The target was an archaeal adenine phosphoribosyltransferase.

Target sequence: MDVPDYPKKGIMFKDITGLFASHQLFKDTIQALASEAVSKLGFKPDYVAGIEARGFIIGTALADELGIGFVPIRKAGKLPRDVVSESYELEYGKASIELQRDAMPQGSRVLIADDLLATGGTSSAAEKLIRKQGSKPIGFAFVIALSGFASRNILKLPIFKIVEY

Starting binder sequence: SLQAVLKKLPDPAQRNQYLLLLFQFAMQSILDKLMDEPSAEKFESAQRDVKQVASGMNVDDETRRKMDSLYEQGMAIARKKLAEEEAAAQ

Co-folded model of the target and the binder:
Amino acid sequence: MDVPDYPKKGIMFKDITGLFASHQLFKDTIQALASEAVSKLGFKPDYVAGIEARGFIIGTALADELGIGFVPIRKAGKLPRDVVSESYELEYGKASIELQRDAMPQGSRVLIADDLLATGGTSSAAEKLIRKQGSKPIGFAFVIALSGFASRNILKLPIFKIVEY
Amino acid sequence: SLQAVLKKLPDPAQRNQYLLLLFQFAMQSILDKLMDEPSAEKFESAQRDVKQVASGMNVDDETRRKMDSLYEQGMAIARKKLAEEEAAAQ
């Protein structure tokens, strides 16, 4: 018999209990990632910049764990005020991301966060964006990195991760 | 590192639960990237990536069955959304 009507929320109805368990395990994950970053960098970053959308989740959790500020990097057209922008290639076209020009003091040391490292294109664009804003990208943090990433030749800054597959 | 997290989880049931949640997280991340530029080729690539993540996890049989169920459900949803995107483009 086929699995009925996923994602009908009945199968995932345990989310209250799972959400609490996810919180503790998520916190442990964030603590491990933050600890690796600071240990290998030798200093605490000034900000975490998180890439839309799940990089906001990882990035705000990391920023809170480290006791530092968070700044969002969003798709073009979603941020108010003056922005800097950077484009990157998709297979069929381009995408752009933006960061507010006034988001951070000049020379801030910035850890760039996202949930997943796949090709590295978005992360490379985020690095360039931080530089355009006048700050200093110092590394990347991901929960998961995919092992087939030729994109490692694109990202030269340290990469912190929980696991690589 | 994964080992740093697992050291905090002495109970095998807790470790299996963590890996299940990590798998769910990874699958959602991979599928979200697929939907940025959906295509049949990218759908197949996403399937391979999700399977690679699953195969890299050492979990008990019960947890493996839950992962398989989540995988099938996630792929069905992604396949439906891909078909909707193709229909809208015509």

All structures and binding outcomes described here were computed, and none was measured experimentally.

Under S1Y+K8L, predicted binding was far worse than for the starting sequence, which remained the working design. Y1, at the binder's N-terminus, gained packing against target E36, F160 and K161. In helix 1, however, L8 gave up the lysine's contact with target D28 and its hydrogen bond to Q31. Leucine cannot serve such polar partners, although either mutation could have been responsible.

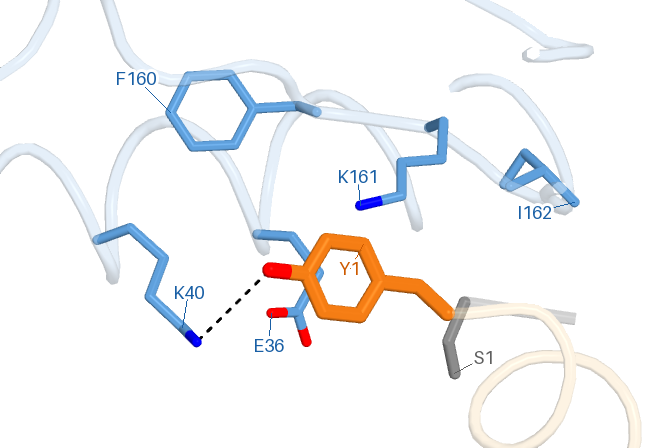
S1Y near target E36, F160, K161 and I162, with the old side chain gray, the new one orange and target residues blue. Here and below, any dashes link polar atoms that lie close in one sampled model; a bond that most other predictions lack is treated as absent in the text.

Once D32N+E37R was introduced, the binder became neither tighter nor weaker in the model, and the pair was set aside. N32, in helix 2, lost the salt bridge to target R54. In the following loop, R37 rested against target Y92, giving up backbone hydrogen bonds but also removing a negative charge near target E91. Losses and gains may have cancelled.

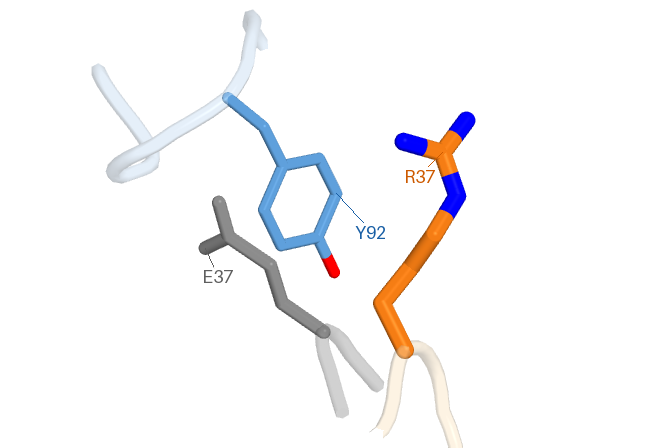
E37R beside target Y92, with the old binder laid onto the new pose.

Against Q24R+A26R, the working design was predicted to be by far the better binder. The variant could not be placed reliably on the target. Of these helix 2 residues, Q24 had made no lasting contact, whereas A26 had sat against target I144. A long, charged side chain plausibly did not fit that nonpolar spot.

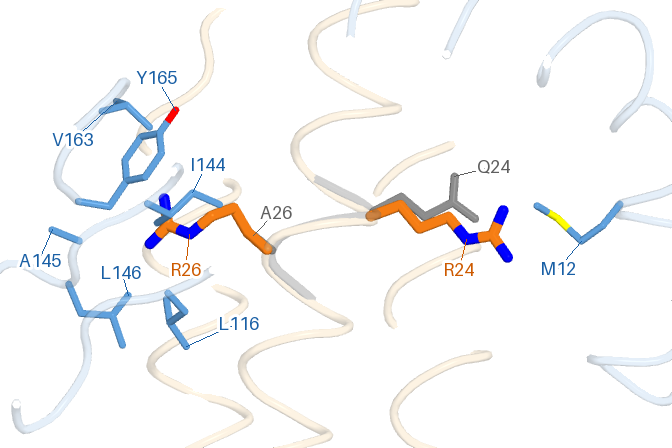
Q24R+A26R laid onto the earlier design's pose, near target M12, L116, I144 and Y165.

Carrying V5L+M57F, the binder was expected to attach less firmly. L5, in helix 1, kept the valine's contact with target D28 and added A32 and I162. The binder's loop residue 57, however, left target Y165 and only grazed V163, and the binder moved. A rigid ring may have been a poor substitute for flexible methionine.

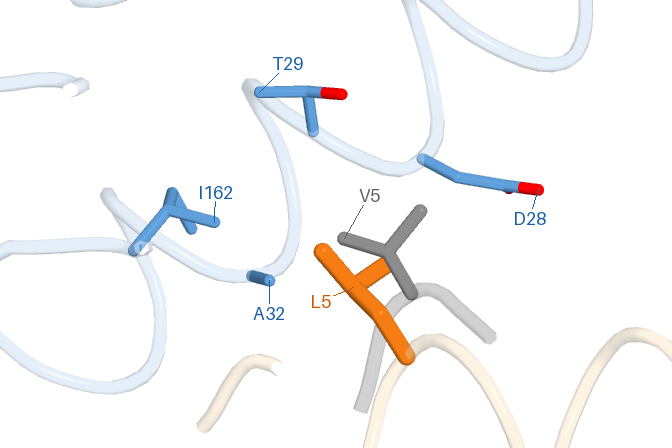
V5L among target D28, T29, A32 and I162.

The L21D+Q52E variant engaged the target less strongly in the prediction. In a shifted pose, D21 of helix 2 met target L25 instead of S22, setting a charge against a nonpolar side chain. E52, in helix 3, lost the glutamine's hydrogen bonds to target S147 and the Y165 backbone, perhaps because a carboxylate cannot donate them. Either change could have been costly.

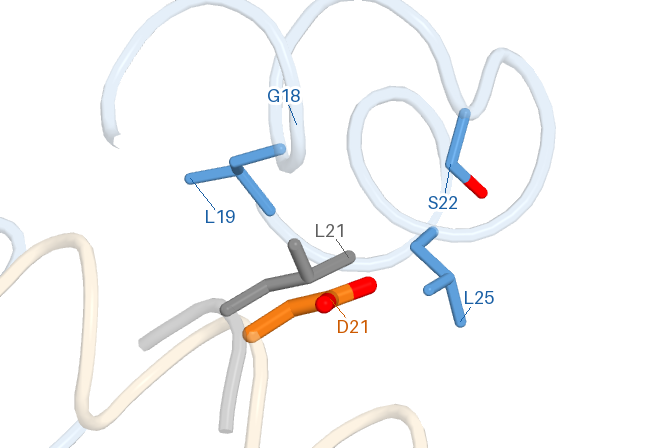
L21D near target G18, L19, S22 and L25.

With Y18W+E41R, the modelled binder held the target more loosely. W18, in helix 2, preserved the tyrosine's packing on target L25 and hydrogen bond to T29. It also reached target I162, against which binder L2 no longer packed. R41, in helix 3, removed a like charge near target E91 but found no partner. These contacts did not clearly explain the decline.

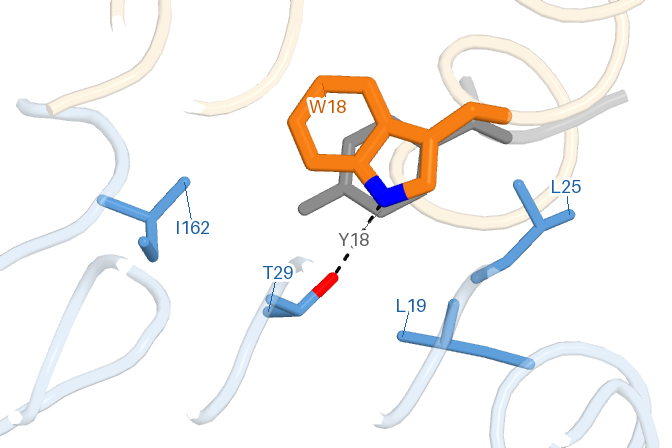
Y18W beside target L19, L25, T29 and I162.

Under L9F+S29M, predicted binding was far worse, and no trustworthy binding arrangement emerged. The binder's loop residue L9 had rested on target L25, while S29, in helix 2, had hydrogen-bonded to target R54 and D115. Both replacements added bulk, and methionine lacks the hydroxyl, but this variant could not separate their effects.

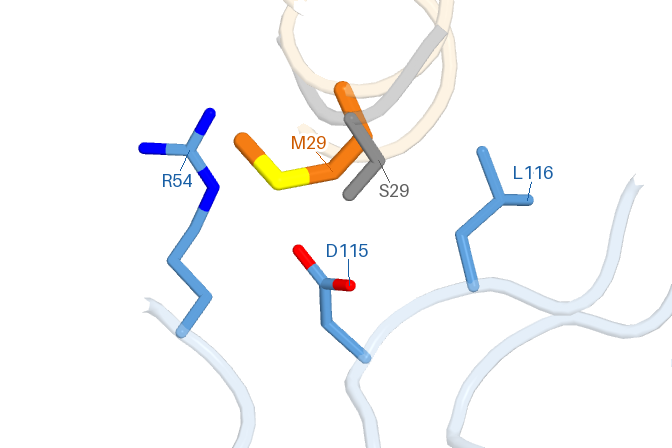
S29M near target R54, D115 and L116.

Once D32E+I77V was introduced, computed binding stayed about level, and the working design was retained. The longer E32 kept the salt bridge to target R54 and also touched F13. V77, in helix 4, lay against target I11 instead of P7. Both mutations conserved their chemistry, which probably explained the tolerance.

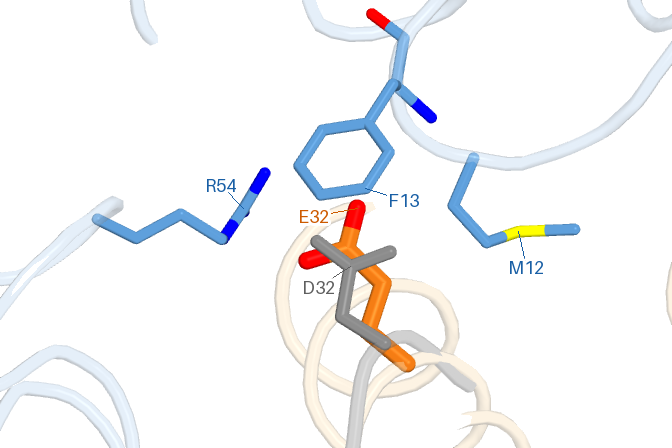
D32E beside target M12, F13 and R54.

S29M+V53T roughly matched the working design in predicted binding and was not adopted. In a shifted pose, M29 lost the hydrogen bonds to target R54 and D115 but stayed against L116. T53, in helix 3 and similar in size to valine, still met target Y165. Methionine could thus be accommodated at 29, suggesting that L9F, alone or in combination, had caused the earlier setback.

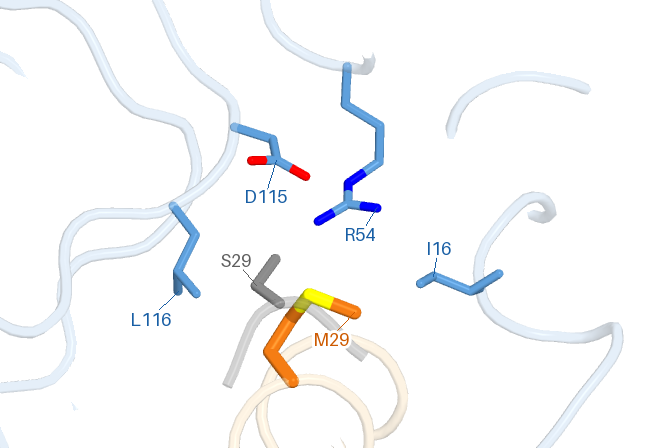
S29M among target I16, R54, D115 and L116.

Carrying Q24A+F25L, the binder was expected to attach more firmly, and this became the working design. Q24 had lacked a stable partner, and A24 merely brushed target I16. L25 retained the phenylalanine's contacts with target D115 and V143 while exchanging I58 for F20. The binder repositioned, with its K8 forming a salt bridge to target D28 and its Y18 reaching target L19. Two smaller side chains may have let helix 2 seat better, though neither was tested alone.

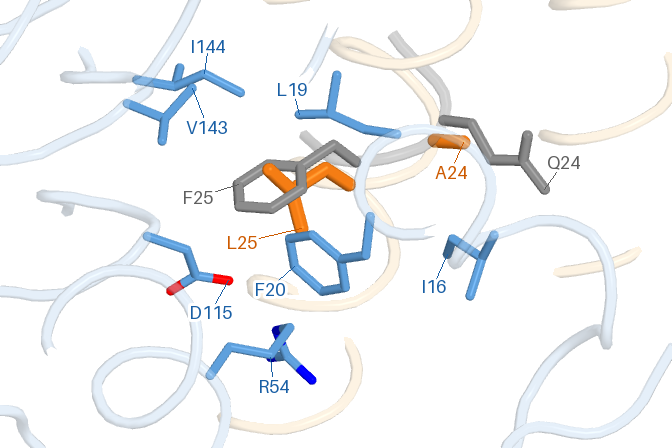
Q24A+F25L near target I16, F20, D115 and V143.

The E44M+S45A variant engaged the target about as strongly as the new working design in the model, and was not kept. Neither helix 3 position made a persistent target contact before or after, so the added nonpolar surface apparently had nothing to meet.

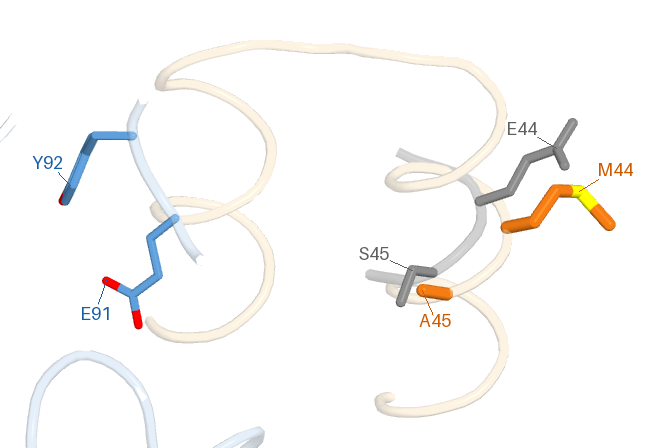
E44M+S45A, shown with target E91 and Y92.

With A4S+P38I, the modelled binder held the target more tightly, and both mutations were carried forward. Position 4, in helix 1, only skimmed target A32 with either residue. The loop proline had made no regular contact, whereas I38 nestled against target A118 and F149. As the pose changed, binder A46 also reached F149 and binder A26 reached target Y165, although the K8 salt bridge disappeared. The new hydrophobic contact was the likelier source of the gain, but was not isolated.

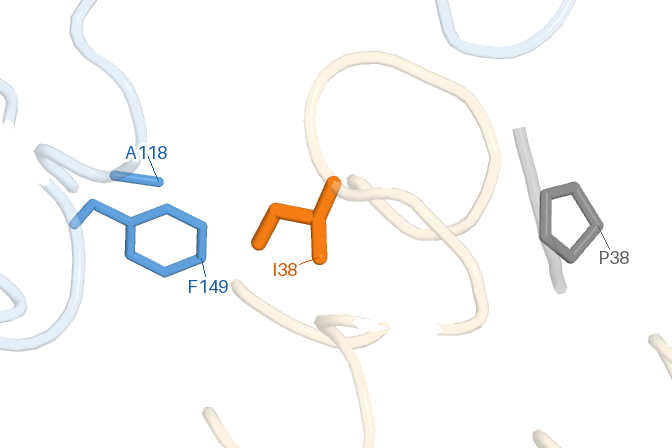
P38I beside target A118 and F149, with the old binder laid onto the new pose.

Under Q28M+I38Y, predicted binding was far worse. M28, in helix 2, lay against target I16 as the glutamine had. Y38, however, lost target A118 and F149 and only brushed Y92, while binder L25 and A26 lost target I144 and Y165, respectively. The large polar ring probably could not occupy the niche that suited isoleucine.

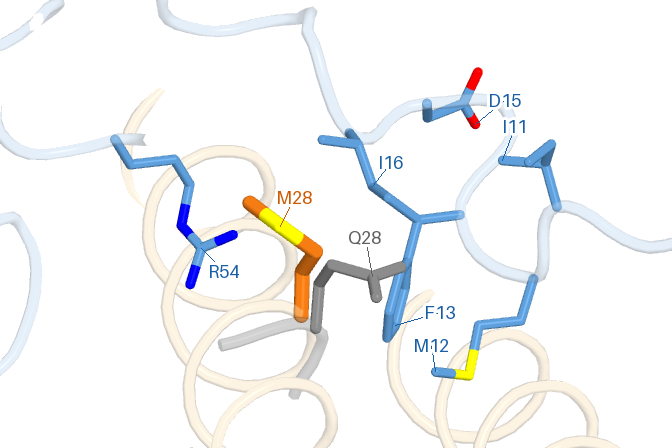
Q28M near target M12, F13, I16 and R54.

Once L21M+E37D was introduced, the binder became weaker in the prediction. M21 kept the leucine's contacts with target G18 and L19 and added L25. In the working design's pose, E37 had hydrogen-bonded to the side chains of target T119 and T122 and the backbone of T119 and G120. D37 instead touched target G93 in a shifted complex. Being one methylene shorter, aspartate may have fallen short of that cluster of donors.

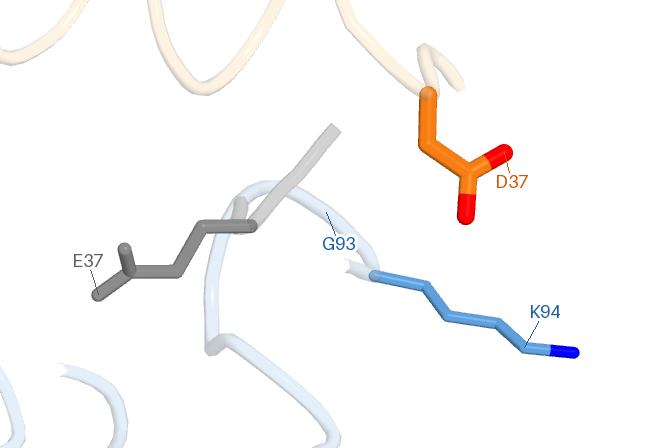
E37D near target G93 and K94, with the old binder laid onto the new pose.

Against D36N+V53F, the working design was predicted to be much the better binder. N36, in the loop, stayed against target L90 but lost a backbone hydrogen bond to E91. F53 extended beyond target Y165 to I144, L146 and V163, yet the binder moved, and its A26 and K33 lost target Y165 and L116, respectively. Since threonine had been tolerated here, the ring's bulk may have displaced helix 2, though D36N could have contributed.

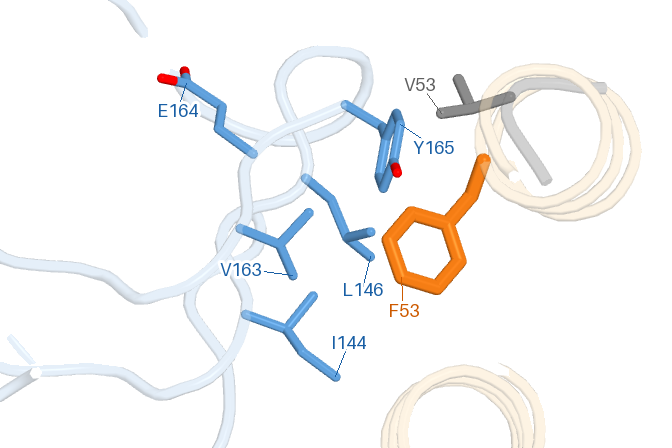
V53F among target I144, L146, V163 and Y165.

The best design overall combined Q24A+F25L with A4S+P38I. It had a confidently modelled interface and was predicted to bind far better than the starting binder.

Final binder sequence: SLQSVLKKLPDPAQRNQYLLLLFALAMQSILDKLMDEISAEKFESAQRDVKQVASGMNVDDETRRKMDSLYEQGMAIARKKLAEEEAAAQ

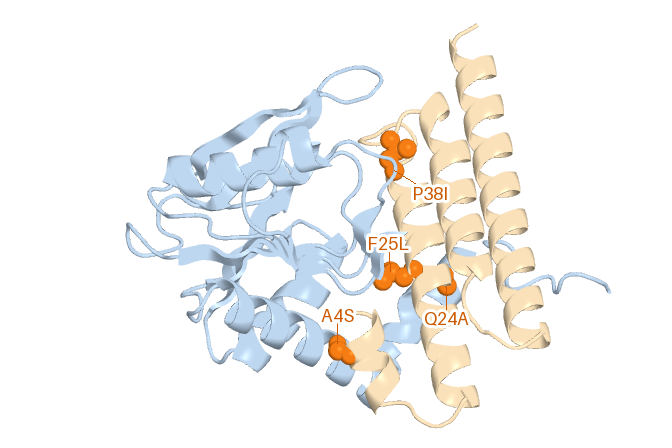
The final complex, with the target pale blue, the binder pale orange and side chains differing from the start shown as orange spheres.

The predictions favored a binder whose helix 2 presented compact nonpolar side chains: A24 near target D15, L25 against V143 and I144, and A26 against I144 and Y165. Binder Y18 and L21 covered target L19, and a valine-sized residue at 53 suited target Y165. In the loop, the favored residues were isoleucine at 38, for target A118 and F149, and glutamate at 37, for the donors around target T119. The polar contacts of binder S29 and D32 with target R54 appeared more negotiable, at least in the starting design.

The predictions disfavored variants with arginines at 24 and 26, aromatic rings at 9, 38, 53 or 57, or aspartate at 21 or 37, as well as those that gave up the hydrogen bonds of K8 or Q52 in the starting design. Every mutation was tested in a pair, so these individual preferences remained inferences. Across the series, extra contacts from a larger side chain repeatedly failed to bring better predicted binding.